Designing a minibinder against a bacterial DUF4164 protein

The target, a bacterial DUF4164 domain-containing protein: MTDETTNLVLEHLKRLQAEQTASRERDQEILSRLAQIEIGLARLARDQASNHAETVEDRHVVDKIKSRLDRIERRLDLVEHPPQ

The starting binder, 68 residues long: PPPEDLSPPEARAEAYRRNGDPIGEIVDNLEAVVELLEESGDPKAEFARRALEATRRTRRSVLEKAAQ

Predicted structure:
Amino acid sequence: MTDETTNLVLEHLKRLQAEQTASRERDQEILSRLAQIEIGLARLARDQASNHAETVEDRHVVDKIKSRLDRIERRLDLVEHPPQ
Amino acid sequence: PPPEDLSPPEARAEAYRRNGDPIGEIVDNLEAVVELLEESGDPKAEFARRALEATRRTRRSVLEKAAQ
């Protein structure tokens, strides 16, 4: 009885630790993907400006995408470093 | 076709660039972000979906202009 209960608690703790590790890995993958998107958007904005083929509408959309991605990234940072 | 097996992110980005579709890489990465957020049950998936939609519109415009 006590040994069975102890084993169940230990198994539950191992599951919780694995879930926390998996959650941190997902967060890191999201940050990596957001960084790749940021680099791609910066490259695109540079190419548009260099060719002077940039339209106001294309620039506006790129800026809006960057703003939305920054908001997501800030949410992940707030979870790790809550402001006071 | 890609020149090599694409293991690193840089090779994948280069393949999109060679095909004249650099926004396609952005779409691919943003789709992955949406999937990961939905997997974790994070309500911010809605913001990522709206960004994905906007990026798809931009990609369509760029590909259409490149085909002219």

The site spans two helical stretches of the target, where hydrophobic residues such as Ile30, Ile37, Leu44, Ile65 and Ile72 lie among charged ones, many of them arginines. All structures and outcomes here are computed, and none has been measured. Each candidate carries binder mutations made on the best design so far, called the parent.

Problem: What do R18A and I26L, both in the first helix, do together?

Solution: The candidate ranks worse. Binder Arg18 has no steady target contact, while Ile26 rests against target Ile37, Gly40 and Leu41. The mutant cannot be placed reliably, so its contacts offer no explanation.

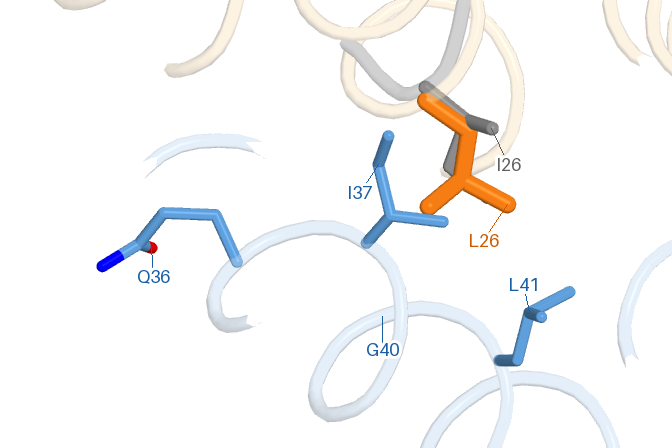
I26L near target Ile37, Gly40 and Leu41, with the old side chain gray, the new one orange and target residues blue. In every panel, a dashed line is a polar contact in that particular model; only those that persist from model to model count as bonds in the text.

Problem: How does P22Q, in the first helix, fare?

Solution: It is predicted to bind far more tightly and becomes the parent. Proline makes no steady contact, whereas glutamine lies against target Leu44 and hydrogen-bonds to Asp47. Binder Ala15 and Tyr16 also gain contacts with target Asn51 and Thr55. The added polar partner and the removal of a helix-straining proline may both contribute.

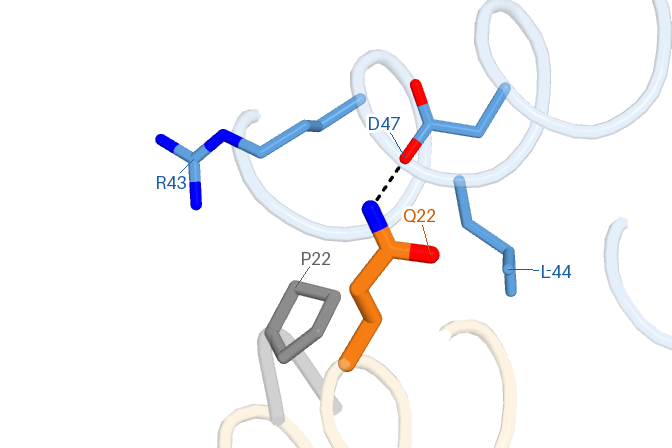
P22Q beside target Arg43, Leu44 and Asp47.

Problem: What about N19S in the first helix with T58W in the second?

Solution: Predicted binding is essentially unchanged, so the parent stays. Serine loosens the asparagine's contact with target Leu44. Tryptophan extends beyond threonine's partner, target Val61, to Leu41, Leu44, Val62 and Ile65, and hydrogen-bonds to target Asp58. Gains and losses may cancel.

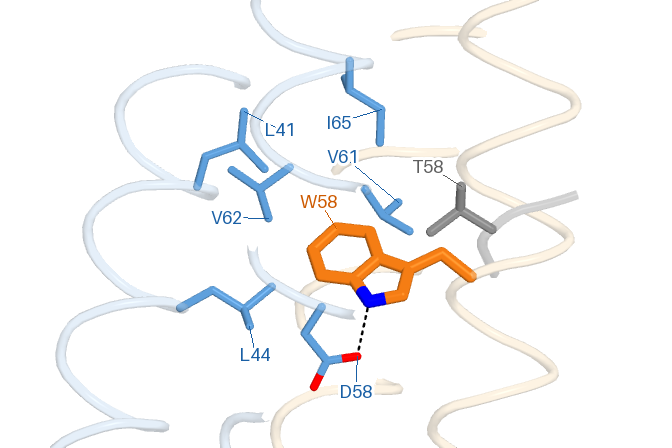
T58W among target Leu41, Leu44, Asp58, Val61, Val62 and Ile65.

Problem: What follows from A54G and T58E in the second helix?

Solution: The pair ranks better, and both are carried forward. Glycine gives up most of alanine's contact with target Arg68. Glutamate keeps target Val61, adds Lys64 and forms a salt bridge with Arg68, which also gains a hydrogen bond from binder Thr55. An acid plausibly suits this basic patch, though neither mutation is tested alone.

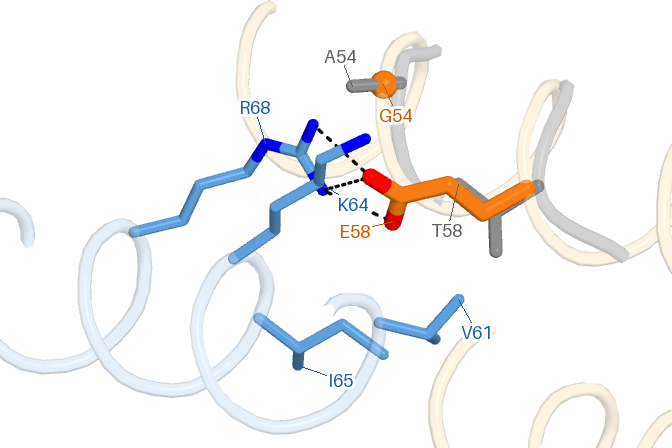
T58E and A54G with target Val61, Lys64, Ile65 and Arg68.

Problem: Does N29D, in the first helix, change anything?

Solution: It ranks about level with the parent. Aspartate turns a hydrogen bond with target Arg33 into a salt bridge and still touches Ile37. The neutral amide apparently serves as well.

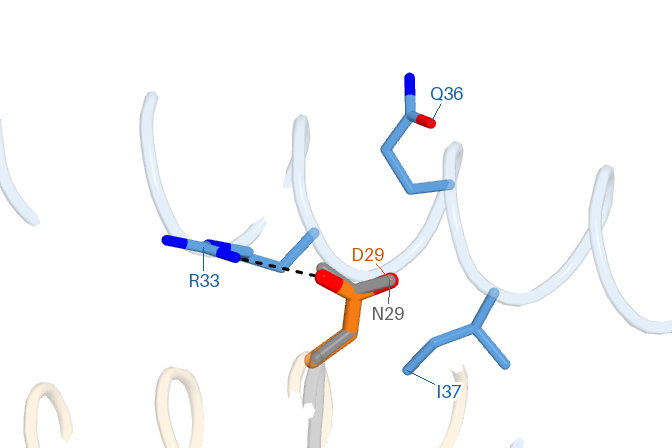
N29D next to target Arg33, Gln36 and Ile37.

Problem: What is the effect of A48V in the second helix?

Solution: It is expected to enhance affinity and joins the parent. Alanine only grazes target Ile72, but valine settles against it, as does neighboring binder Phe47. The larger hydrophobic side chain probably fills a small gap.

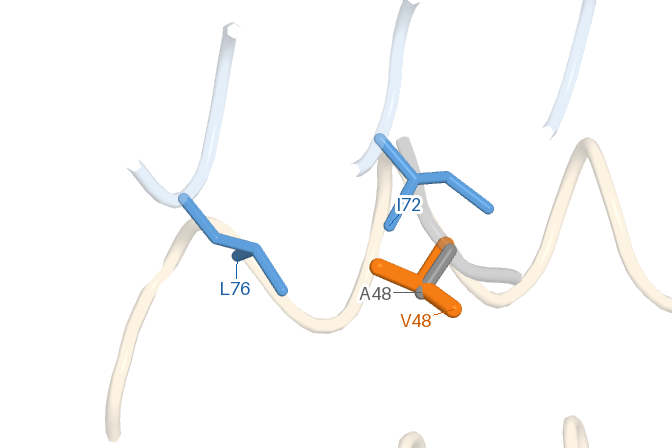
A48V with target Ile72 and Leu76.

Problem: How do N29Q and K44D, one in each helix, compare with the parent?

Solution: Predicted binding stays about the same. Glutamine retains the hydrogen bond to target Arg33 and adds one to Gln36. Aspartate, like lysine, touches target Arg75 and Leu76, and adds a salt bridge to Arg75. These polar bonds may barely repay the cost of displacing water.

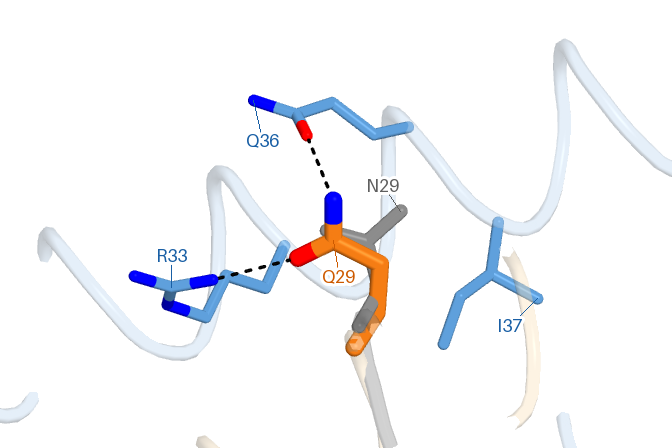
N29Q beside target Arg33, Gln36 and Ile37.

Problem: What happens with L37Y in the first helix and A51W in the second?

Solution: The candidate is predicted to bind far more weakly. Tyrosine keeps leucine's contact with target Ile30 but loses Leu76. Tryptophan adds target Ile37 and Leu69 to alanine's Arg68 and Ile72, yet binder Leu36, Lys44 and Val48 each lose a contact. Bulk at either position may push the helices out of place.

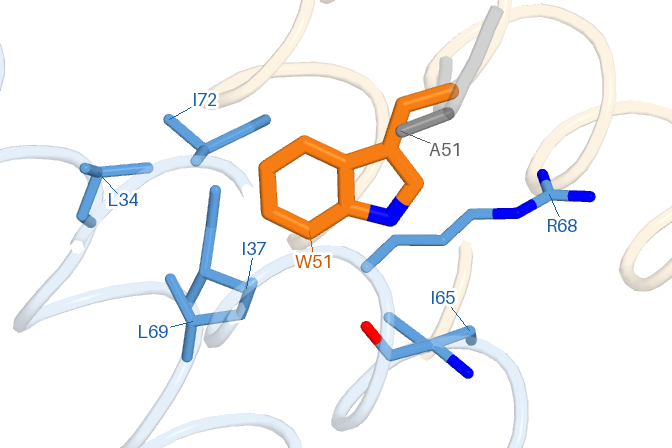
A51W among target Ile37, Arg68, Leu69 and Ile72.

Problem: What does A51S do on its own?

Solution: It is expected neither to help nor to hurt. Serine meets target Arg68 and Ile72 as alanine does, suggesting that a small polar group fits equally well.

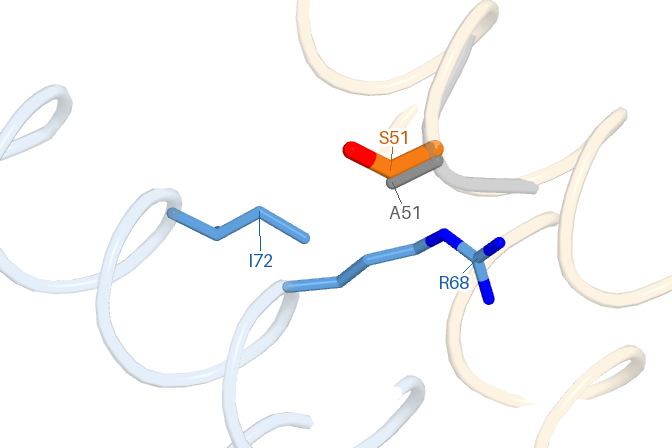
A51S with target Arg68 and Ile72.

Problem: Where does F47L, in the second helix, rank?

Solution: It ranks roughly alongside the parent. Leucine preserves phenylalanine's contacts with target Arg71 and Arg75 but no longer reaches Ile72. The aromatic ring seems dispensable.

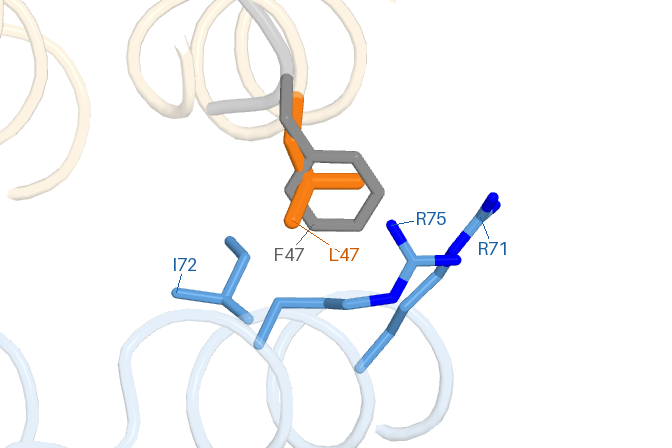
F47L near target Arg71, Ile72 and Arg75.

Problem: What comes of E58D, which shortens a second-helix acid?

Solution: Predicted affinity hardly moves. Aspartate keeps the contact with target Val61 and the salt bridge to Arg68, and now pairs with the charge of Lys64 too. Either length appears to suit this patch.

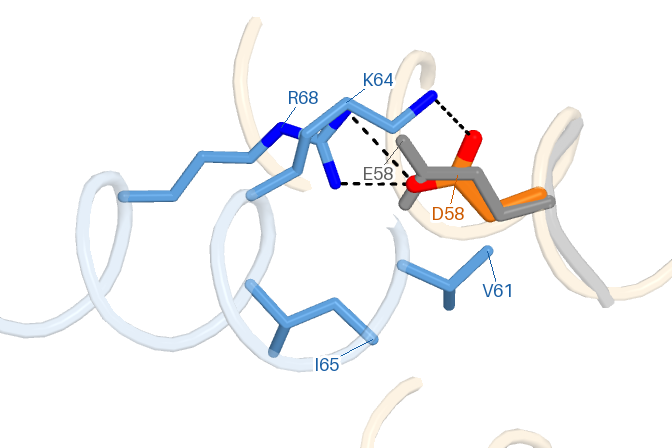
E58D with target Val61, Lys64 and Arg68.

Problem: And E58R, at the same position?

Solution: Predicted binding is sharply reduced. Arginine still touches target Val61, but target Arg68 loses both the salt bridge and its hydrogen bond from binder Thr55. A positive charge is probably unwelcome beside target Lys64 and Arg68.

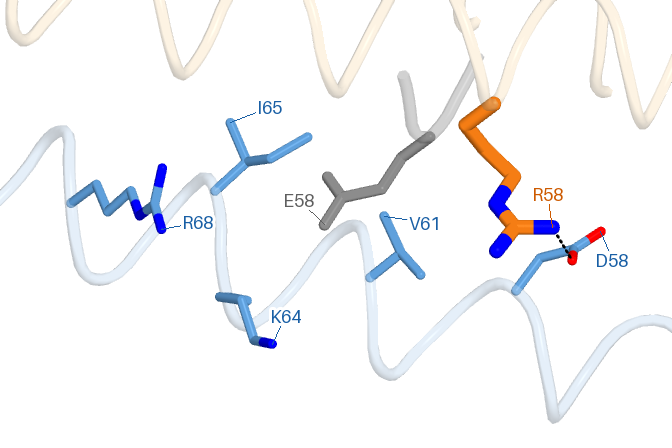
E58R near target Val61, Lys64 and Arg68.

Problem: How does the first-helix mutation Y16H perform?

Solution: The ranking is about the same. Both rings lean on target Thr55, and histidine replaces tyrosine's packing against target Asp58 with a hydrogen bond, seemingly an even trade.

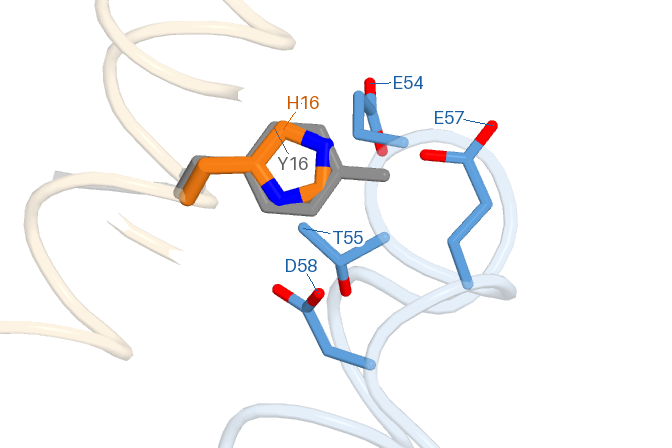
Y16H beside target Thr55 and Asp58.

Problem: What does E58W do in the second helix?

Solution: It ranks far worse. Tryptophan leaves target Lys64 and Arg68 for Leu41, Leu44, Asp58 and Val62, while binder Ile23 and Ile26 lose target Ile65. Tryptophan, paired with N19S, roughly matches threonine in an earlier parent, so the drop here may largely reflect losing the acid.

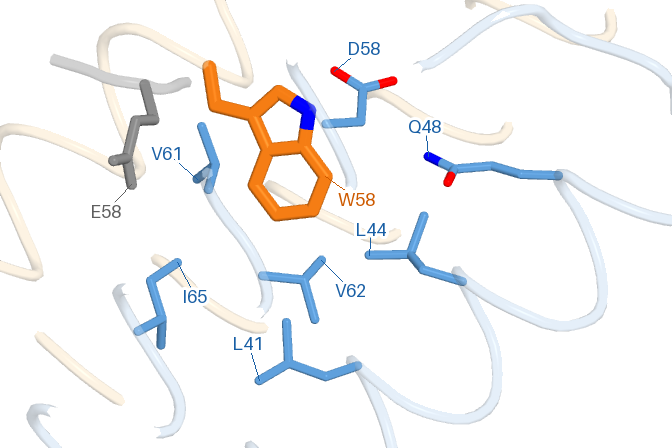
E58W among target Leu41, Leu44, Asp58, Val61 and Val62.

Problem: What is the result of A15L with I23Y in the first helix?

Solution: The pair is expected to hurt considerably. Leucine touches target Asn51 just as alanine does. Tyrosine retains target Leu44 but loses Ile65, which binder Ile26 also releases. Disturbed hydrophobic packing is a likely cause, although the two mutations are not separated.

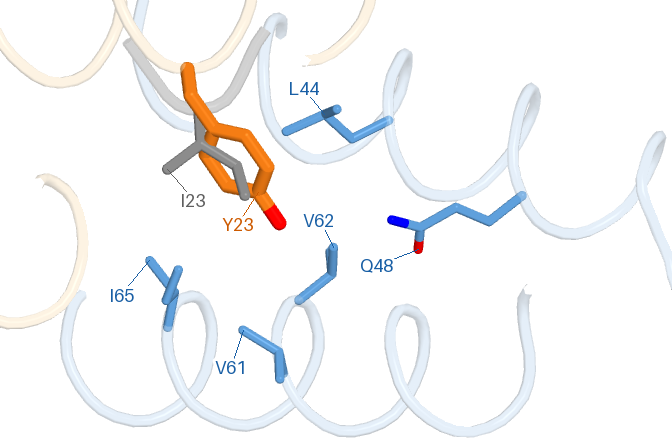
I23Y with target Leu44, Val61 and Ile65.

Problem: How do A51Q and K65H, both in the second helix, fare?

Solution: Predicted binding is little changed. Glutamine keeps alanine's contacts and hydrogen-bonds to target Arg68 and Arg71, but binder Thr55 loses its bond to Arg68. Histidine trades lysine's salt bridges with target Glu57 and Asp58 for packing and a hydrogen bond. These effects may offset each other.

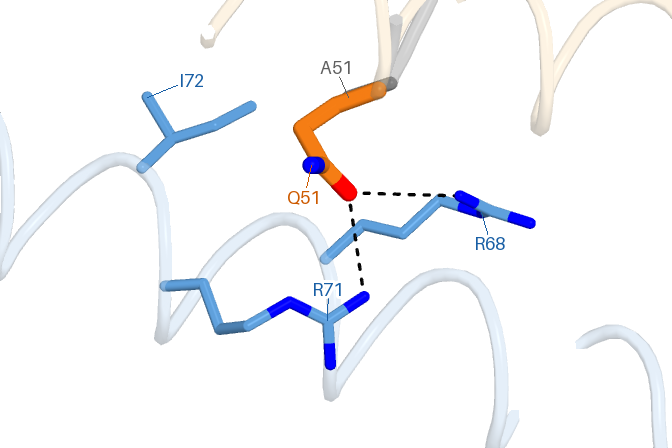
A51Q beside target Arg68, Arg71 and Ile72.

Problem: What about E58Y in the second helix?

Solution: It is expected to reduce affinity. Tyrosine hydrogen-bonds to target Gln48 and Asp58 but forfeits the Arg68 salt bridge, and binder Ile23 and Ile26 again lose target Ile65. The new bonds apparently cannot compensate.

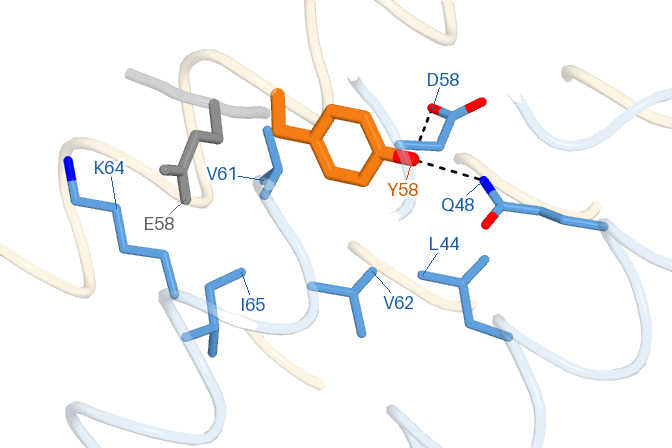
E58Y near target Gln48, Asp58, Val61 and Ile65.

Problem: Does A11L, early in the first helix, make a difference?

Solution: It ranks about the same, and the parent stays. Alanine and leucine both merely brush target Glu54, which suggests a position at the interface's edge.

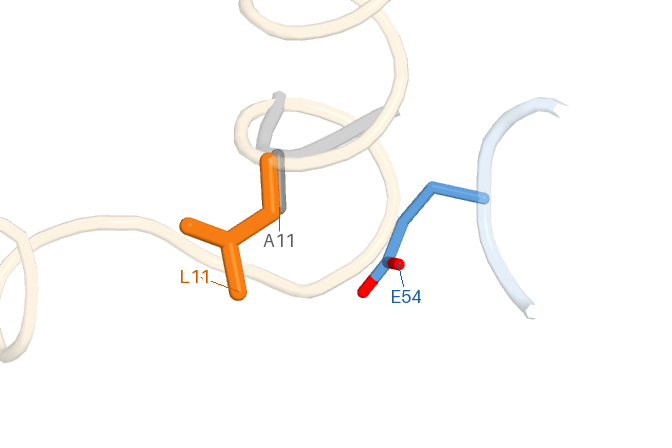
A11L next to target Glu54.

The best design carries P22Q, A48V, A54G and T58E, ranks far better than the start and has a confidently predicted interface: PPPEDLSPPEARAEAYRRNGDQIGEIVDNLEAVVELLEESGDPKAEFVRRALEGTRRERRSVLEKAAQ

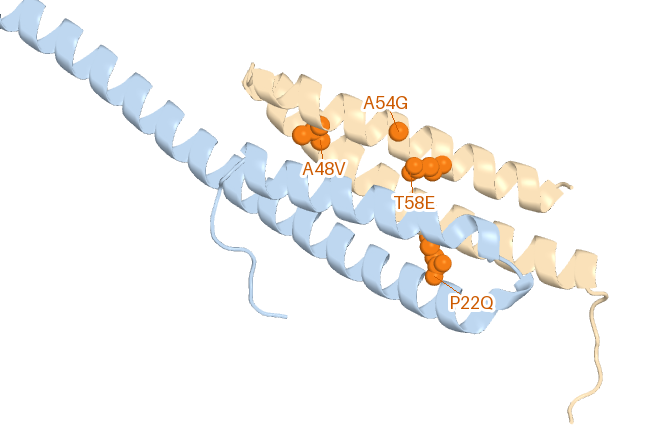
The final complex, with the target pale blue, the binder pale orange and side chains that differ from the start as orange spheres.

The predictions favor a binder that covers the target's hydrophobic residues with moderately sized aliphatic side chains. Binder Ile23, Ile26, Leu30, Val33, Leu36 and Leu37 together cover target Ile30, Ile37, Leu41, Leu44 and Ile65, and valine at binder position 48 reaches target Ile72. Around this core, they favor glutamine at binder position 22, facing target Asp47, and either acid at position 58, facing target Lys64 and Arg68.

Binder positions 11, 16, 29, 47 and 51 accept modest substitutions without predicted gain. The predictions disfavor replacing the acid at 58 with arginine or an aromatic ring. They also disfavor R18A with I26L, and the bulkier pairs L37Y with A51W and A15L with I23Y. Additional contacts seem worthwhile only when the existing packing survives.